Side-chain replacements in a nanobody against a helix-turn-helix regulator

An exposed isoleucine on one helix of the target, a helix-turn-helix transcriptional regulator from Bacillales, forms the center of the site studied here. Charged residues lie around it. The binder is a 126-residue nanobody, numbered sequentially along its chain and not by an antibody scheme. All structures and changes in binding are computed, and none is measured.

Target sequence: MNEMSEKIRIALIKKGMTLTQLAEKMGVSQPNLSKKLKRNNFNEEELRRIAKLLDMKYEAYFVMGDGTKI

Starting binder: QVQLVESGGGLVQAGDSLRLSCAASGRTFSSYYMGWFRQALGKEREFVAVISRRGSFTYYTDSVKGRFTISRDNAKNTVYLQMNSLKPEDTAVYYCARFNEDDFDGIFQTRGYDYWGQGTQVTVSS

Predicted structure:
């Protein structure tokens, strides 16, 4: 299961942006980005950058047993 | 190798429903997006719908939104296309295809798919 790469795929489709366009904006080759997508090989810095380029927000938190987010 | 076999096509009247099935052979069916395309006589094969590996995300060409539903049963290695409110313009040979994730930009185009079924004819009379 690859939740983050799947979210990126869905976001690209919904935003009407191709993987080639995202790669150009990130300054990487499309084949390299395609491999990262296939392998879910993104760190948090990359995810924040992708979200910004897609005009989206990236949020991450831990949720405690009582529902509190950190 | 992967083999895809469509079934369920036929002759129906406008307003009727049909359910197409696509049986996939081979390993790792659940690791791939699957799509449906169609080709009307004298026209190019065109994208209809695509479904993600687990079925949690689907996307449709505009002309079928709200009428067609793509689904999958990974335990049975099968993809379905439920076609409701059929119209004469839906008449075509329908093809099941397996997406090549290495060509994500081809997801709505035939070039993005590396295995195809033989097709099943759907004919909708008025």
């Amino acid at each position: 299961m690859n939740e983050m790469s799947e979210k990126i795929r869905i976001a690209l489709i919904k935003k009407g942006m191709t993987l080639t366009q995202l790669a150009e904006k990130m300054g990487v080759s499309q084949p390299n980005l395609s491999k990262k997508l296939k392998r879910n090989n993104f760190n948090e810095e990359e995810l924040r950058r992708i979200a910004k380029l897609l005009d989206m927000k990236y949020e991450a938190y831990f949720v405690m047993g009582d529902g509190t987010k950190i | 190798q992967v083999q895809l076999v469509e079934s369920g096509g036929g002759l129906v009247q406008a307003g009727d429903s049909l359910r197409l099935s696509c049986a996939a052979s081979g390993r790792t069916f659940s690791s791939y997006y699957m799509g449906w395309f169609r080709q009307a006589l004298g026209k190019e094969r065109e994208f209809v719908a695509v479904i993600s590996r687990r079925g949690s995300f689907t996307y449709y060409t505009d002309s079928v939104k709200g009428r067609f539903t793509i689904s999958r049963d990974n335990a049975k290695n099968t993809v379905y296309l439920q076609m409701n409110s059929l119209k004469p313009e839906d008449t075509a040979v329908y093809y099941c295809a397996r997406f090549n994730e290495d060509d994500f930009d081809g997801i709505f185009q035939t070039r993005g798919y590396d295995y195809w079924g033989q097709g099943t004819q759907v004919t909708v009379s008025s």

At the start, target Ile13 is covered by binder Phe57 and Tyr59 in CDR2 and by Phe104 and Phe108 in CDR3. Binder Tyr33, in CDR1, hydrogen-bonds to target Glu6. In CDR3, Asp102 forms a salt bridge with target Lys38, and Asp105 hydrogen-bonds to target Leu19 and Thr20.

In step 1, the Y33R+R53M+F104Y variant is predicted to be a far weaker binder than the starting design. It has no reliable docked structure, so its contacts are unknown. The replacements remove the Tyr33 hydroxyl that bonds to target Glu6, remove a CDR2 positive charge near target Arg9, and add a hydroxyl to the ring lying against target Arg9, Leu12, Ile13 and Leu19. Burying that hydroxyl may be costly, but the three effects cannot be separated. The starting design stays.

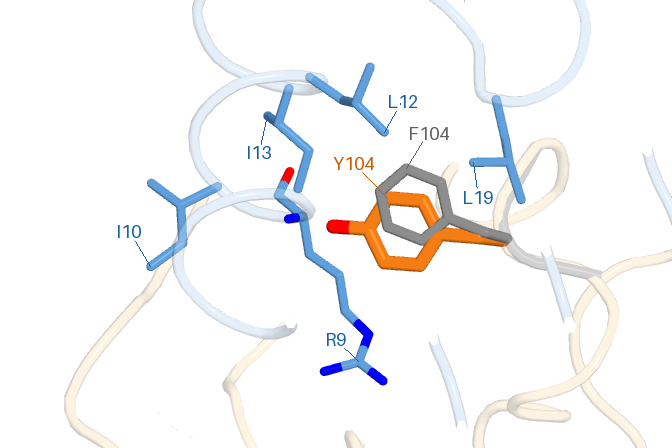
F104Y, with the variant overlaid on the earlier pose near target Arg9, Ile10, Leu12, Ile13 and Leu19; in all close-ups the old side chain is gray, the new one orange and target residues blue. Only one of the repeated predictions is pictured each time, with dashes for its possible hydrogen bonds; some don't hold up in repeat predictions, and the text doesn't count them.

In the I107L variant of step 2, the modelled interaction with the target is greatly weakened. Binder Ile107, in CDR3, only grazes target Ile13, whereas leucine packs against it. The contacts do not explain the loss, and isoleucine is retained.

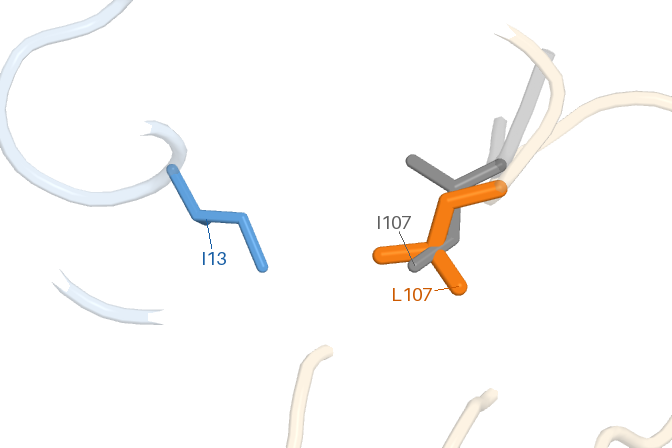
I107L beside target Ile13.

Binding-wise, the F57A variant of step 3 is predicted to be improved. The phenylalanine rests on target Ile10 and Ile13, and the much smaller alanine reaches both, along with Lys14, as the binder shifts. Binder Tyr33 now meets Ile13, Arg53 packs against Glu6, and the Ser56 backbone hydrogen-bonds to Lys14, while Asp105 loses its packing on Thr18. Removing the ring probably lets this version of CDR2 settle more snugly on the helix. F57A becomes the best design so far.

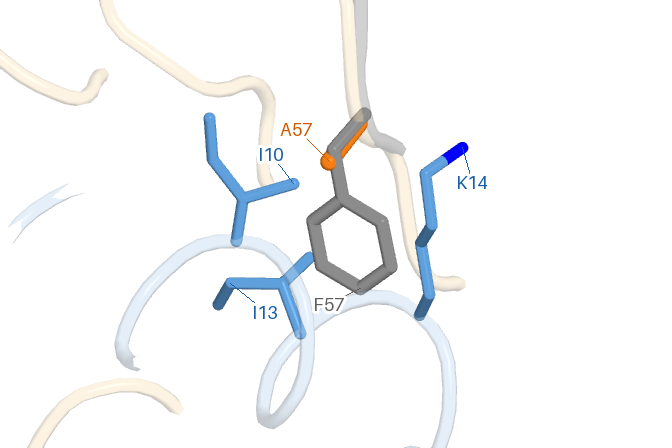
F57A, with the old binder overlaid on the new pose, near target Ile10, Ile13 and Lys14.

Computationally, the binder carrying E101D in step 4 binds comparably to the best design so far. Glu101, in CDR3, makes only marginal contact with target Arg9, and the shorter aspartate makes no lasting contact. Little seems to be at stake in this pose, and the replacement is not kept.

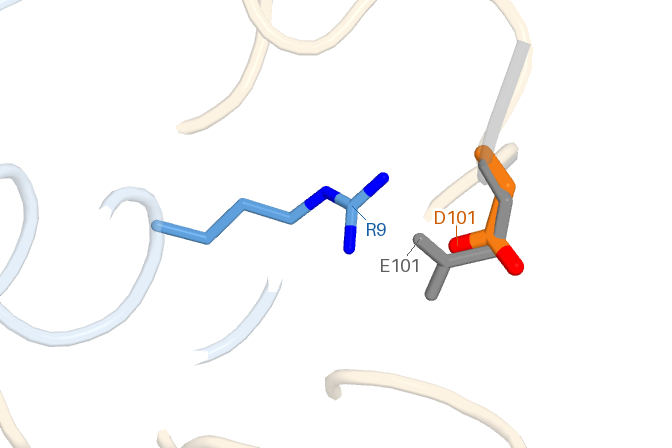
E101D beside target Arg9.

In terms of predicted binding, Y33W+G55L+D103L in step 5 is neither a gain nor a loss. Tryptophan gives up the tyrosine's hydrogen bond to target Glu6 and spreads over Arg9, Ile10 and Ile13. In CDR2, Leu55 packs against target Glu3, Glu6, Lys7 and Ile10, where glycine had no stable contact. Position 103 stays clear of the target. The binder shifts, adding hydrogen bonds to Glu6 but losing the Ser56 bond to Lys14 and the Ala57 contact with Ile13. These changes may cancel, and the set is not adopted.

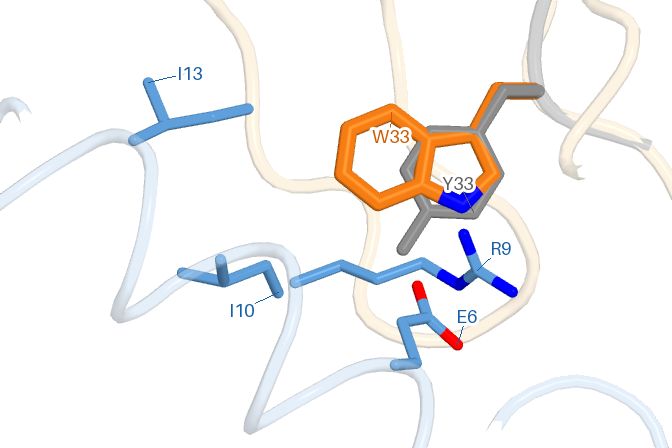
Y33W, with the old binder overlaid on the new pose, near target Glu6, Arg9, Ile10 and Ile13.

If R53K+F108E is applied in step 6, binding is expected to go down sharply. No dependable pose emerges. In the best design so far, binder Arg53 forms a salt bridge with target Glu6, and Phe108 lies on target Ile13, Gly16, Met17 and Thr18. Lysine conserves the charge, whereas glutamate brings a new one to a largely nonpolar patch. That makes F108E the likelier cause, though neither replacement is tested alone. Both are dropped.

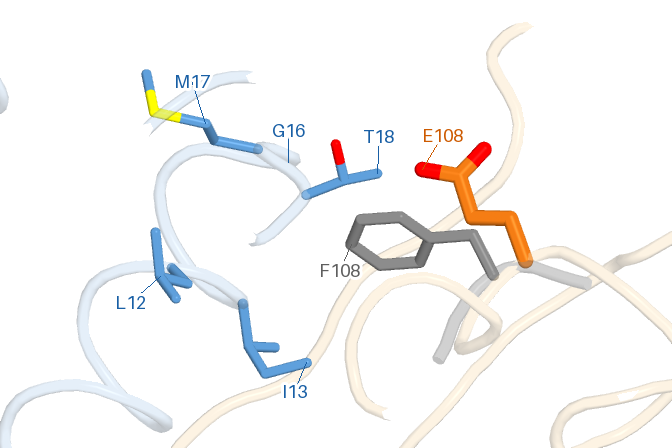
F108E, with the variant overlaid on the earlier pose, near target Leu12, Ile13, Gly16, Met17 and Thr18.

In step 7, the R54S+E101D variant is no different in predicted binding from the best design so far. Neither arginine nor serine at CDR2 position 54 holds a contact with the target, and Asp101 again loses only a slight contact with target Arg9. The pair is not carried forward.

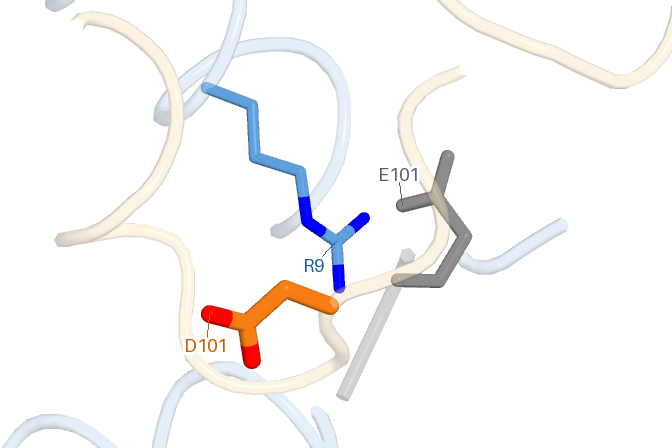
E101D next to target Arg9.

With R54S alone, in step 8, the computed interaction is preserved. Position 54 is off the interface before and after, which probably explains why its charge can be removed without effect. Arg54 stays.

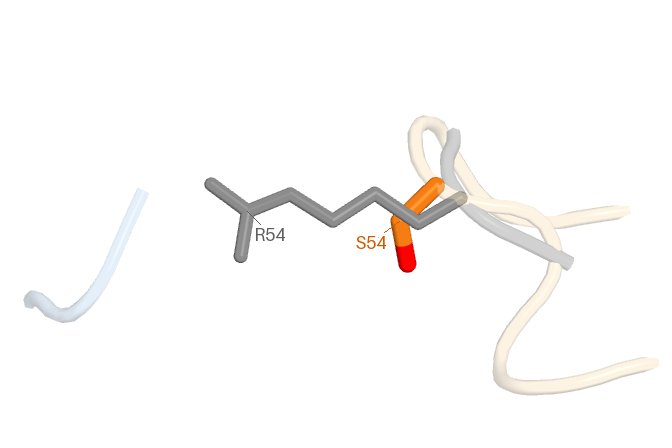
R54S, with no target residue close enough to draw.

Binding-wise, the A57N+F104D+I107W variant of step 9 is predicted to be severely impaired. Asn57 hydrogen-bonds to target Lys14 but leaves Ile13. Asp104 abandons the phenylalanine's packing on target Arg9, Leu12, Ile13 and Leu37, instead touching Leu19 and hydrogen-bonding to Gln30 and Ser34. Trp107 extends over Arg9, Leu12, Ile13 and Thr18 and bonds to the Met17 backbone. The new polar bonds may be poor compensation for a buried ring, although no single replacement can be blamed. None is kept.

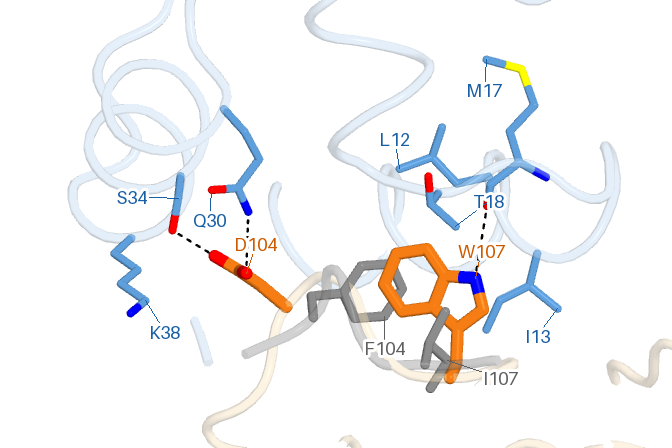
F104D and I107W among target Leu12, Ile13, Met17, Thr18, Gln30, Ser34 and Lys38.

Computationally, the binder carrying only Y33W, in step 10, binds about as well as the best design so far. Tryptophan keeps the hydrogen bond to target Glu6 and adds packing on Arg9 and Ile10. However, binder Ala57 loses Ile13 and Lys14, and Ser56 loses its bond to Lys14. The larger ring appears to gain contact at the expense of CDR2, and tyrosine remains in place.

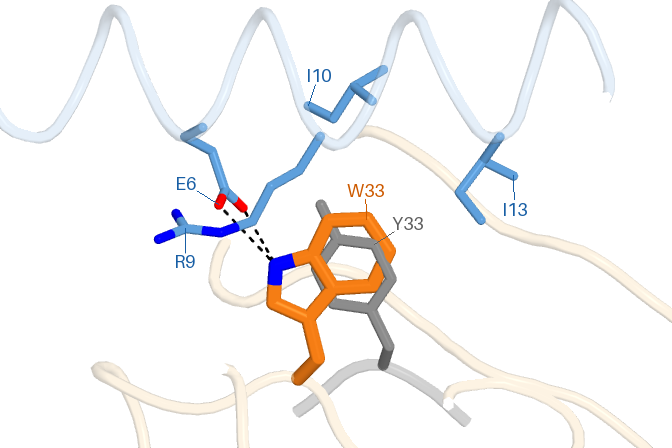
Y33W against target Glu6, Arg9, Ile10 and Ile13.

In terms of modelled binding, F108A in step 11 is neutral. Alanine loses all the ring's contacts with target Ile13, Gly16, Met17 and Thr18, so these seem to contribute little on balance. If F108E caused the loss in step 6, the added charge is a likelier reason than the missing ring. Phe108 is retained.

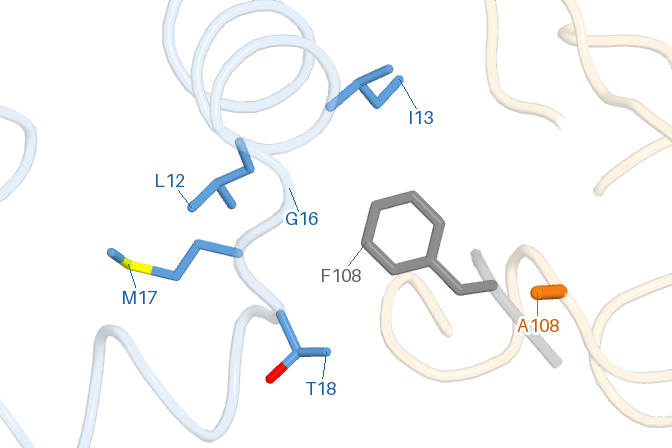
F108A near target Leu12, Ile13, Gly16, Met17 and Thr18.

If T58V is applied in step 12, binding is expected to stay flat. Valine resembles threonine in shape but lacks its hydroxyl, and at this CDR2 position both merely brush target Ile13. The replacement is not adopted.

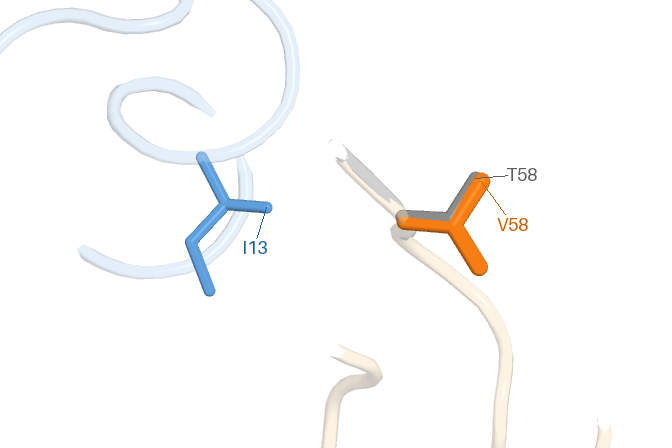
T58V beside target Ile13.

In step 13, the S56P+D102Y+D105N variant is a weaker binder, by prediction, than the best design so far. Pro56 keeps the backbone hydrogen bond to target Lys14, and Tyr102 bonds to Lys38 through its backbone, where aspartate had little contact. Asn105 keeps the bonds to target Leu19 and Thr20. With these bonds intact, the contacts offer no clear explanation. Removing two negative charges opposite a lysine-rich target may contribute, as may the rigidity of proline. The set is discarded.

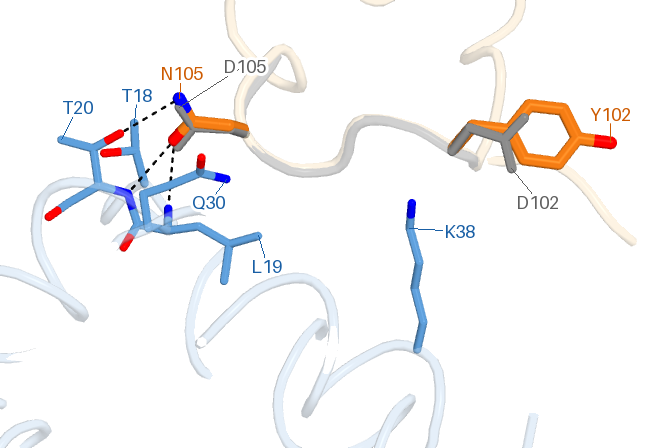
D105N and D102Y near target Thr18, Leu19, Thr20, Gln30 and Lys38.

In the A57F+F108K variant of step 14, the predicted interaction is much weakened. The restored Phe57 touches target Ile10, Ile13 and Lys14, but the contacts that binder Tyr33, Arg53 and Ser56 gained in step 3 disappear. Lys108 scarcely reaches Ile13. Reversing a favorable replacement probably accounts for part of the loss, and a charge at position 108 may add to it. The F57A design stands.

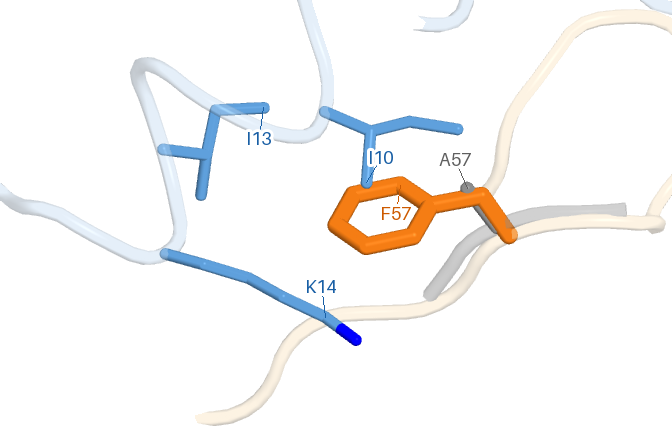
A57F, with the old binder overlaid on the new pose, near target Ile10, Ile13 and Lys14.

Binding-wise, the Y33W+G55L+A57F variant of step 15 is computed to be improved. Trp33 hydrogen-bonds to target Glu6 and covers Arg9, Ile10 and Ile13. Leu55 adds packing on Glu3, Glu6, Lys7 and Ile10, and Phe57 spans Ile10, Ile13 and Lys14. The binder shifts, losing the Ser56 bond to Lys14 while the backbones of Arg53 and Arg54 bond to Glu6. In steps 5 and 10, alanine at position 57 lost Ile13 when Trp33 was present, so phenylalanine may now bridge a gap that alanine cannot. Step 5 also included D103L, and the credit belongs to the combination. This variant becomes the best design so far.

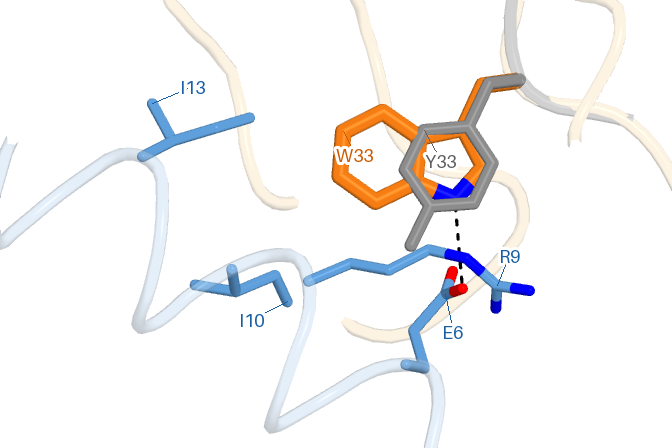
Y33W, with the old binder overlaid on the new pose, against target Glu6, Arg9, Ile10 and Ile13.

Computationally, the binder carrying S52A in step 16 binds comparably to the best design so far. Serine and alanine at this CDR2 position both make only slight contact with target Glu6, so the hydroxyl seems to add little in this pose. Ser52 stays.

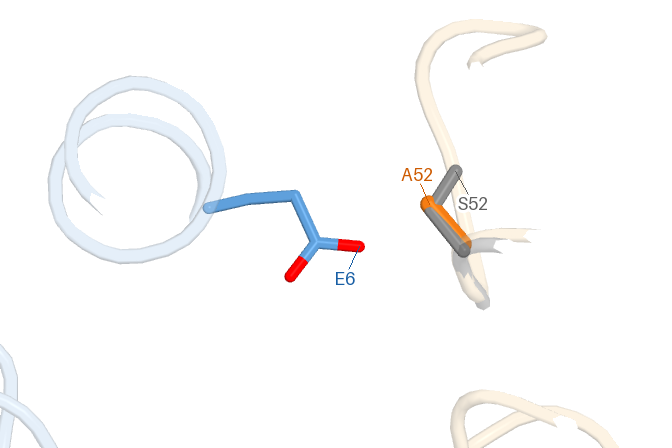
S52A beside target Glu6.

In terms of predicted binding, R53P+E101D in step 17 is an improvement. Proline still packs against target Glu6. It gives up the arginine's salt bridge and backbone bond to that residue, but also removes a positive charge close to target Arg9. Asp101 keeps the salt bridge to Arg9 that Glu101 makes in this design and adds a backbone hydrogen bond. Binder Ser52 and the Leu55 backbone now bond to Glu6 as Trp33 leaves it. Less repulsion and a stiffer CDR2 are plausible reasons for the gain. E101D was neutral earlier, but in a different pose, so neither replacement can be credited alone. Both are kept.

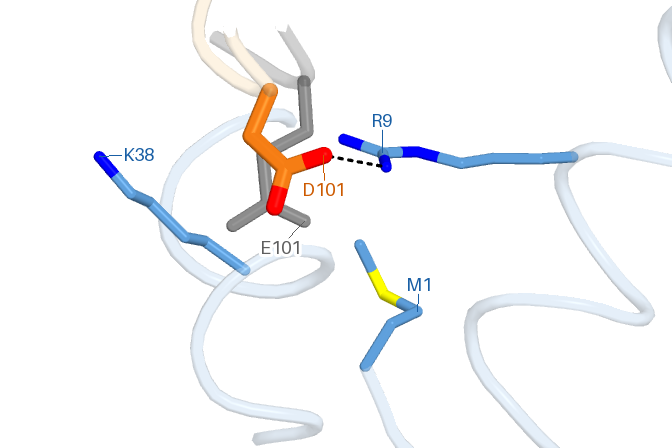
E101D with target Met1, Arg9 and Lys38.

The best design overall carries Y33W+R53P+G55L+E101D, with position 57 back at its original phenylalanine. It is predicted to bind far better than the starting design, and its interface is modelled with confidence.

Final binder: QVQLVESGGGLVQAGDSLRLSCAASGRTFSSYWMGWFRQALGKEREFVAVISPRLSFTYYTDSVKGRFTISRDNAKNTVYLQMNSLKPEDTAVYYCARFNDDDFDGIFQTRGYDYWGQGTQVTVSS

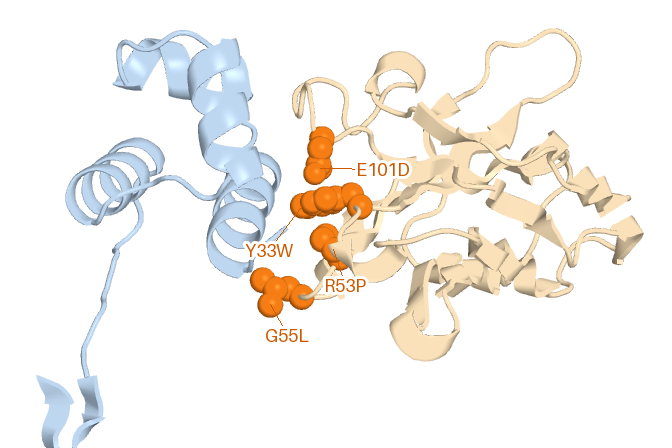
The whole final complex, with the target in pale blue, the binder in pale orange and side chains that differ from the start as orange spheres.

The predictions favor broad nonpolar cover of the target helix around Ile10 and Ile13. Binder Trp33, Phe57, Tyr59 and Phe104 supply it, and Leu55 extends it toward target Glu3 and Lys7. The preferred size at position 57 depends on its neighbors: alanine does better with Tyr33 and Gly55, while phenylalanine succeeds alongside Trp33 and Leu55. Target Glu6 is held by Ser52 and the CDR2 backbone, with proline at position 53 in place of a positive charge near Arg9. CDR3 supplies acidic side chains, with Asp101 on target Arg9, Asp102 on Lys38, Asp103 on Gln30 and Asp105 on Leu19 and Thr20.

Binder positions 54, 58 and 108 tolerate serine, valine and alanine, respectively, in the designs where these are tried. The predictions argue against leucine at position 107. They also suggest avoiding a polar group at 104, a charge at 108 and joint removal of the charges at 102 and 105, although that evidence comes only from combined replacements.